# Designing a nanobody against ParE1

The target is the toxin ParE1 from Caulobacter: MKPYRLSRRAKADLDDIWTYSEQRWGVEQAADYARELQATIEMIAEHPGMGQPDENLRAGYRRCASGSHVVFYRVGVRVEIIRVLHQSMNARAHLG

The starting nanobody, numbered sequentially like the target: DVQLVESGGGLVQPGGSLRLSCAASESIFDDPIMAWYRQGPGEQRELVAVIMLSGGKSYADSVKGRFTISRDNAKNMVYLLMSNLRPEDTAVYYCNRNDRGPWGQGTQVTVSS

Backbone model:
Amino acid sequence: MKPYRLSRRAKADLDDIWTYSEQRWGVEQAADYARELQATIEMIAEHPGMGQPDENLRAGYRRCASGSHVVFYRVGVRVEIIRVLHQSMNARAHLG
Amino acid sequence: DVQLVESGGGLVQPGGSLRLSCAASESIFDDPIMAWYRQGPGEQRELVAVIMLSGGKSYADSVKGRFTISRDNAKNMVYLLMSNLRPEDTAVYYCNRNDRGPWGQGTQVTVSS
């Protein structure tokens, strides 16, 4: 059983990050970056309290930075990864 | 921990095809990214193909149009279908969770006439 769940939007975010990174920097750079993001997600699942609370955005949400992206998640029965957004993006606009 | 066992390698002639298989342990967390790597004689291990949980696929330029990565989550298998093989494809092929050890023993592919 996985210690976390990726939302449909988070899966799409990861695919978009891969596609962009691979096109701009090549497969090896994209793989390195994806490894870093995956490591962050696994750390969040293991230590869900280490991310910063983000109650102003939405109650119960937390965030944790990874490279140029921010992982948004919440803790329920298990950690749910909600979105993975570039640090320059307006989180309120993209979380709805 | 992850146990990955590669198989399906062999000796083939130029232009030939092989299908490599990667068996993952049932007790092991499935990664959102699985990849094939290869290492030729005296060379560094290089990324060949990537498959994401969504089914998205990416390939190194050297193998685009000739190799196809796929996965069967029900069987915990990842595959690499290699077509139109060339001598420069000669290498030990490894599957891995995007360069996050441990590594298996790999499977040797030799392309020679």

Nothing here is tested at the bench, so all structures and effects on binding are computed predictions.

## Round 1

Is M52Y/N98E/D99W an upgrade? No, it is a predicted downgrade, and the starting nanobody remains the working design. Originally, M52 in CDR2 rests against target D15 and W18, while in CDR3, N98 hydrogen-bonds to target A31 and R35, and D99 leans on R35. The variant has no reliably modelled placement, so its contacts cannot explain the loss.

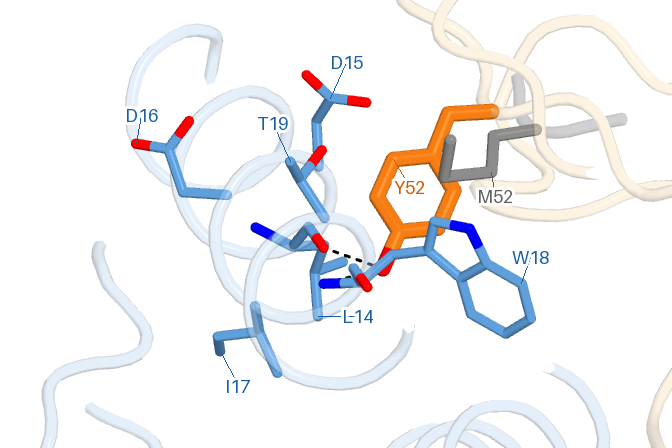
M52Y near target D15 and W18, with the old side chain gray, the new one orange and target residues blue. These views use one predicted model apiece and draw its polar contacts as dashes; some don't hold up in repeat predictions, and the text doesn't count them.

## Round 2

Is P32V/S54G/G56S likely to harm binding? No, it is predicted to help greatly, and it becomes the working design. In CDR1, proline touches target Q38; valine adds contact with target L14 and a backbone hydrogen bond to Q38. In CDR2, binder G54, G55 and S56 now all hydrogen-bond to target D15 through their backbones, and S56 adds its hydroxyl. Cradling the carboxylate this way plausibly beats the old bond from S54, though the substitutions share the credit.

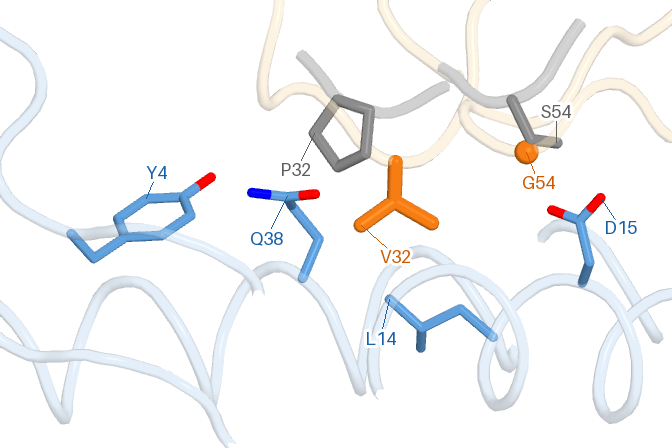
P32V and S54G with target Y4, L14, D15 and Q38.

## Round 3

Does binding survive M52F/R100S intact? No, it is predicted to weaken sharply. Phenylalanine keeps methionine's contacts with target L14 and W18. In CDR3, however, R100 lies along target R35 and Q38 and forms a salt bridge with E42, whereas serine only grazes R35. That loss is the likelier cause, although CDR1 contacts slip too.

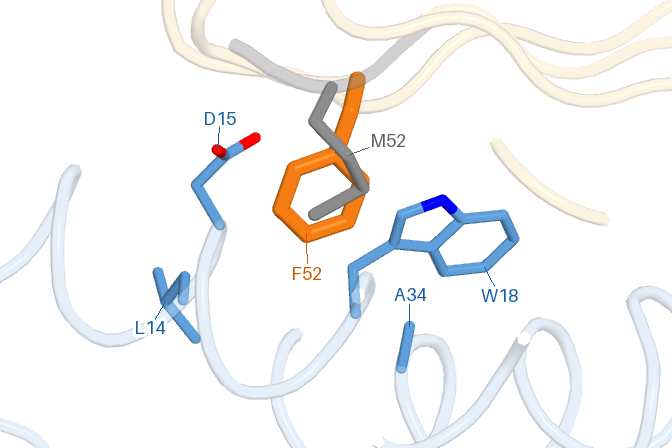
M52F beside target L14, D15 and W18.

## Round 4

Would the nanobody bind better or worse after G55D/R100G? Worse, the prediction says. Aspartate keeps the backbone bond to target D15, but glycine gives up all of arginine's steady contacts. CDR1 also loses backbone bonds to target Y4 and Q38.

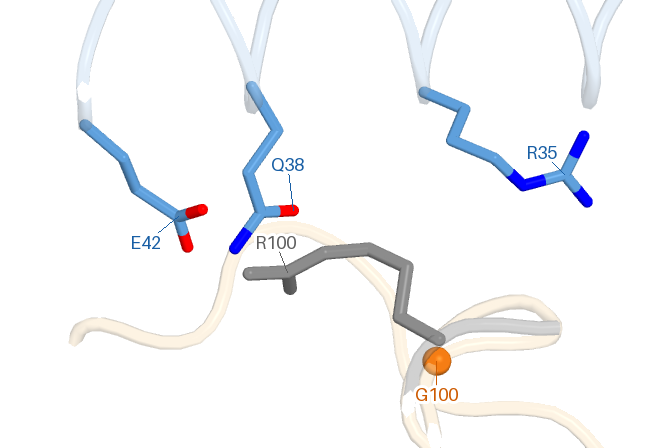
R100G near target R35, Q38 and E42.

## Round 5

Is L53I/D99E an upgrade? Yes, a predicted upgrade, and it is carried forward. In CDR2, leucine meets only target K11, while isoleucine also reaches L6 and L14. Aspartate at binder position 99 by now only skims target R35, but the longer glutamate forms a salt bridge with it. Better hydrophobic fit and charge pairing may both contribute.

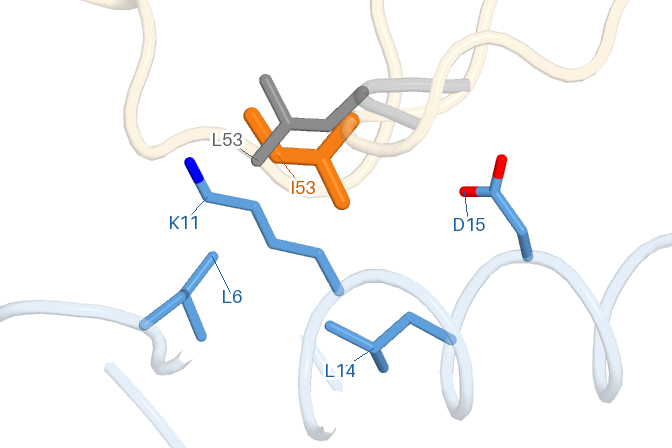
L53I among target L6, K11, L14 and D15.

## Round 6

Is V50G/R100H likely to harm binding? Yes, the predicted harm is large. Glycine removes valine's contact with target W18 in CDR2. Histidine hydrogen-bonds to target E42, but lacks arginine's salt bridge and its contacts with R35 and Q38. The nanobody shifts on the target, perhaps because both supports weaken together.

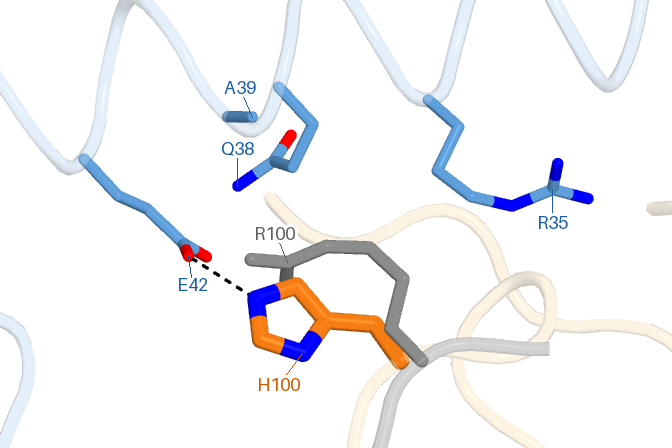
R100H with target R35, Q38, A39 and E42.

## Round 7

Does binding survive D30E/R100W intact? No, predicted binding falls steeply. In CDR1, glutamate trades aspartate's hold on target Y4 for a salt bridge with target K11. Tryptophan lies against target A39 and E42 but cannot pair with the latter's charge. Binder V32 also loses its L14 contact and its bond to Q38, and the new contacts apparently fail to compensate.

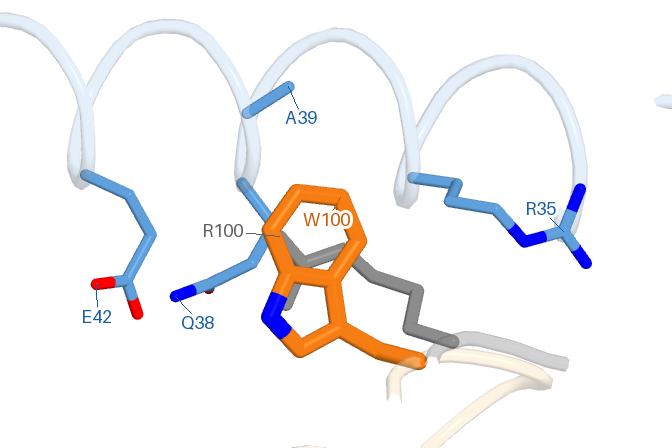
R100W with target R35, Q38, A39 and E42.

## Round 8

Would the nanobody bind better or worse after V32N/I53E/S56H? Worse, by prediction. Asparagine loses valine's contact with target L14 and its bond to Q38. Glutamate keeps target K11 but drops L6 and L14, and histidine gives up serine's bonds to target D15. Polar side chains probably suit the leucine patch poorly, though the D15 loss could matter as much.

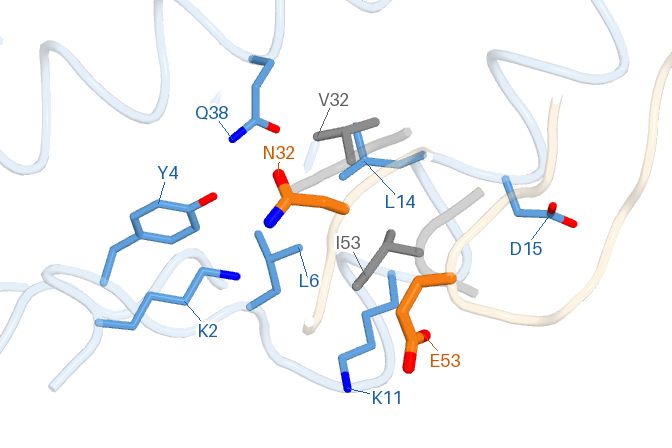
I53E and V32N near target Y4, L6, K11, L14 and Q38.

## Round 9

Is N98Q an upgrade? No, it is a large predicted downgrade. Asparagine hydrogen-bonds to the backbone of target A31, and to target R35 through both its side chain and its backbone. Glutamine touches target A34 and R35 but makes none of these bonds. The amide is the same and only one methylene is added, which suggests that the site demands an exact reach.

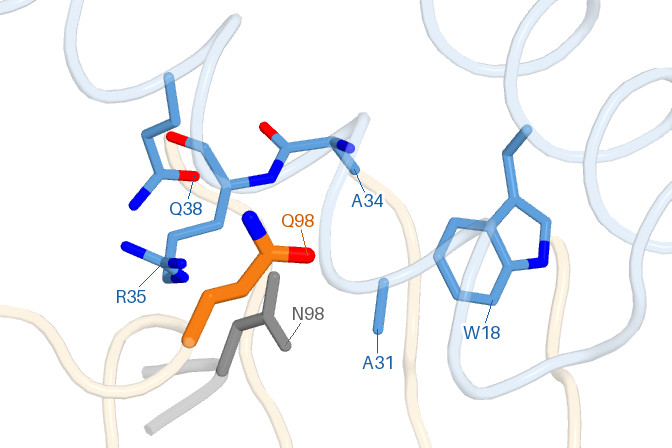
N98Q beside target A31, A34 and R35.

## Round 10

Is I33L/S56F likely to harm binding? No, it is predicted to be about neutral, and the working design stays. In CDR1, leucine keeps isoleucine's contact with target W18 but loses A34. Phenylalanine lacks serine's hydroxyl, yet retains the backbone bond to target D15 and gains contact with W18. Gains and losses may cancel.

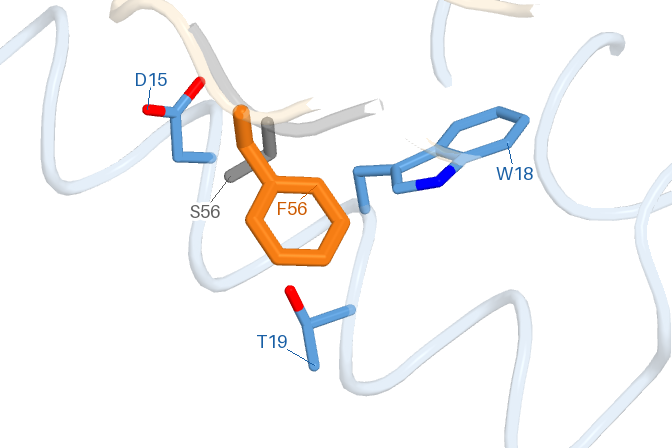
S56F with target D15, W18 and T19.

## Round 11

Does binding survive S56G/N98Y intact? No, it is expected to weaken greatly. Glycine keeps only the backbone bond to target D15. Tyrosine sits against target A31 and R35 without asparagine's hydrogen bonds. The resemblance to round 9 points toward position 98, though the nanobody also loses contacts with target L14 and V27.

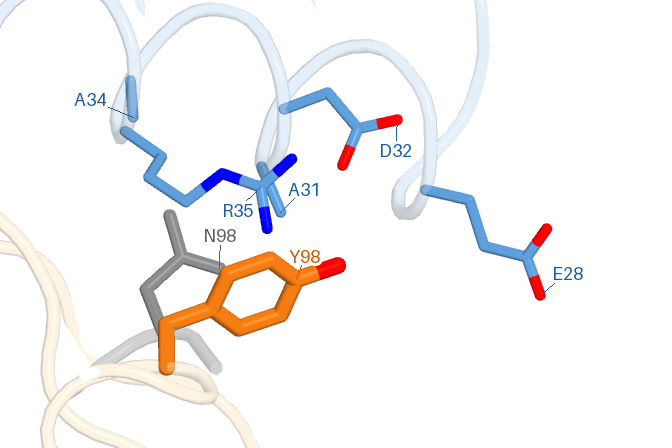
N98Y near target A31, D32 and R35.

## Round 12

Would the nanobody bind better or worse after R100N? Worse, according to the model. Short, neutral asparagine only brushes target Q38 and E42, losing arginine's salt bridge and its contact with R35. Made alone, this substitution shows that the predictions depend on the arginine, probably for its length and charge.

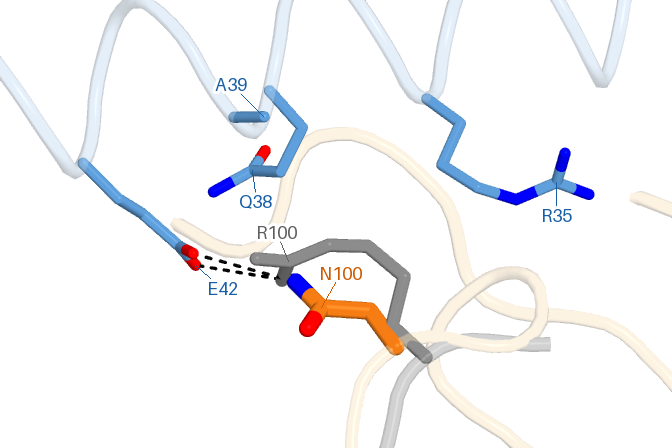
R100N with target R35, Q38, A39 and E42.

## Round 13

Is D30N an upgrade? Yes, a predicted upgrade, and it joins the working design. Aspartate bonds to target Y4 through its own backbone. Asparagine, whose amide can donate a hydrogen bond, uses its side chain to engage Y4's backbone and its own backbone to engage target Q38. An unfavorable approach between binder D31 and target E42 also disappears. These gains seem to outweigh binder I53 losing touch with target L6.

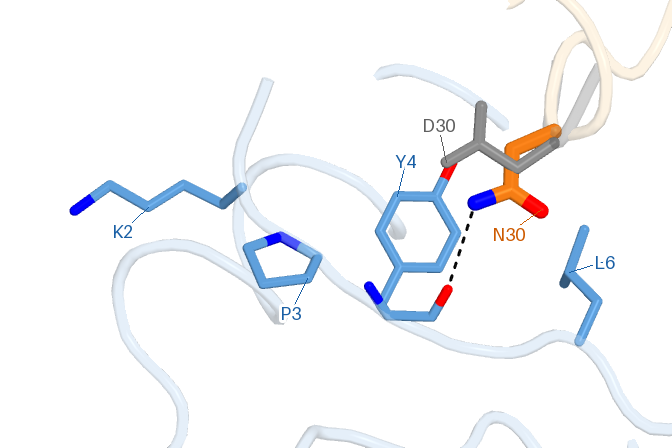
D30N beside target K2, P3, Y4 and L6.

## Round 14

Is N30S/D31S/N98Y likely to harm binding? Yes, and the predicted harm is severe. S30 stays on target Y4 but loses the side-chain bond there and the link to Q38. Binder position 31 is marginal with either residue. Tyrosine touches only target A31, so the missing bonds from N98 are again a likely contributor.

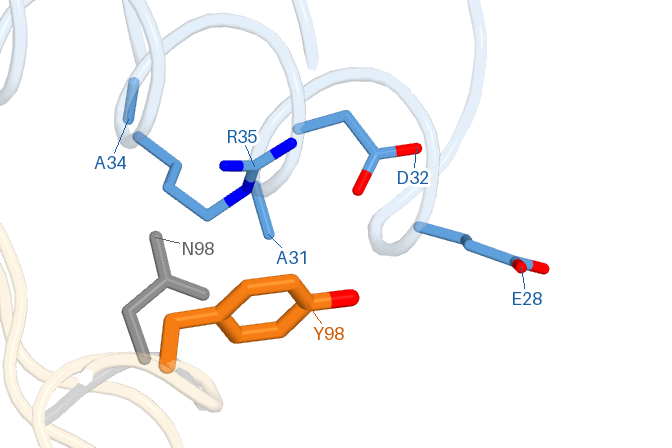
N98Y with target E28, A31, D32, A34 and R35.

## Round 15

Does binding survive S56G/S58G/N98Y intact? No, it weakens in the prediction. The CDR2 glycines remove serine hydrogen bonds to target D15, W18 and E22. Tyrosine finds a hydrogen bond to target D32, but lacks asparagine's bonds to A31 and R35. The contacts do not clearly explain why the loss is milder than in round 11.

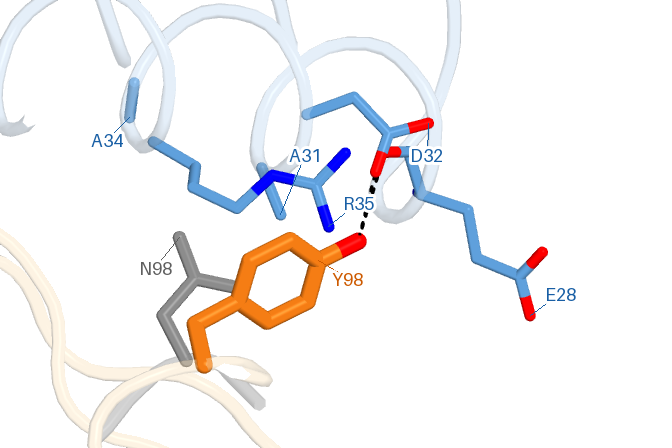
N98Y near target A31, D32, A34 and R35.

## Round 16

Would the nanobody bind better or worse after S27R/R100K? Predicted binding is worse. Binder position 27, in CDR1, makes no lasting contact before or after. Lysine preserves the salt bridge with target E42 but not arginine's contacts with R35 and Q38, and binder N30 loses its bond to Q38. Charge alone seems insufficient, though an indirect effect of S27R remains possible.

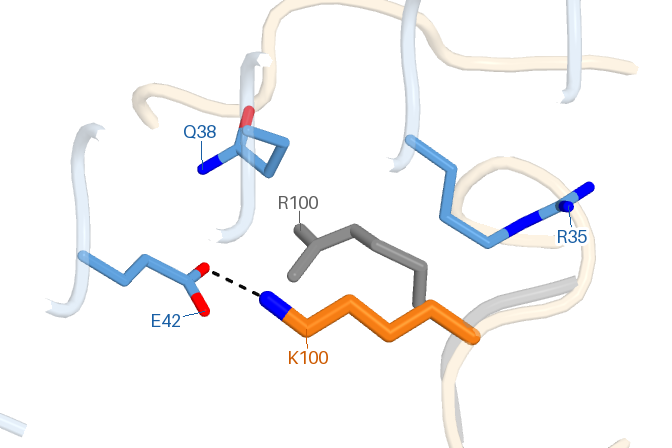
R100K with target R35, Q38 and E42.

## What ParE1 wants from a binder

The best design comes from round 13 and carries D30N/P32V/L53I/S54G/G56S/D99E. It is predicted to bind far better than the start, with a confidently modelled interface.

Its sequence is: DVQLVESGGGLVQPGGSLRLSCAASESIFNDVIMAWYRQGPGEQRELVAVIMIGGSKSYADSVKGRFTISRDNAKNMVYLLMSNLRPEDTAVYYCNRNERGPWGQGTQVTVSS

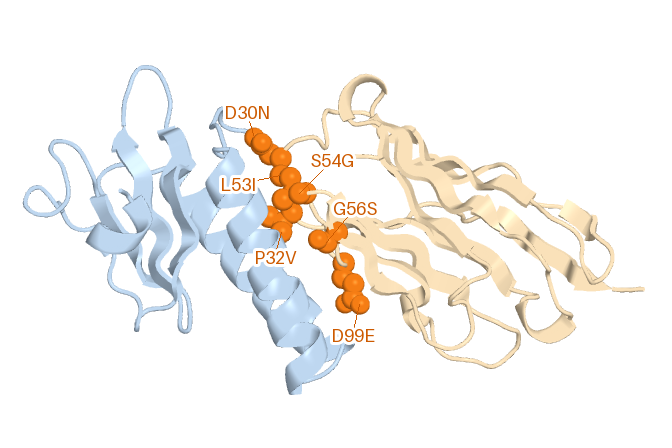
The final complex, with the target pale blue, the binder pale orange and side chains that differ from the start as orange spheres.

In CDR3, the predictions favor asparagine at 98 for its bonds to target A31 and R35, glutamate at 99 to pair with R35, and arginine at 100 to span R35, Q38 and E42. In CDR2, they favor a G54, G55 and S56 turn that offers its backbone to target D15, although phenylalanine at 56 appears tolerable alongside I33L. In CDR1, they favor asparagine at 30, linking target Y4 and Q38.

Hydrophobic side chains complete the modelled interface. Binder V32 and I53 cover target L14, while binder I33, V50 and M52 surround target W18, to which binder S58 hydrogen-bonds. Framework L47 meets target V27.

The predictions argue most clearly against replacing binder N98 or R100, since every variant that does so fares worse, even with similar chemistry. More tentatively, because these substitutions come in groups, they discourage polar residues facing target L14 and glycines that strip side chains away from target W18.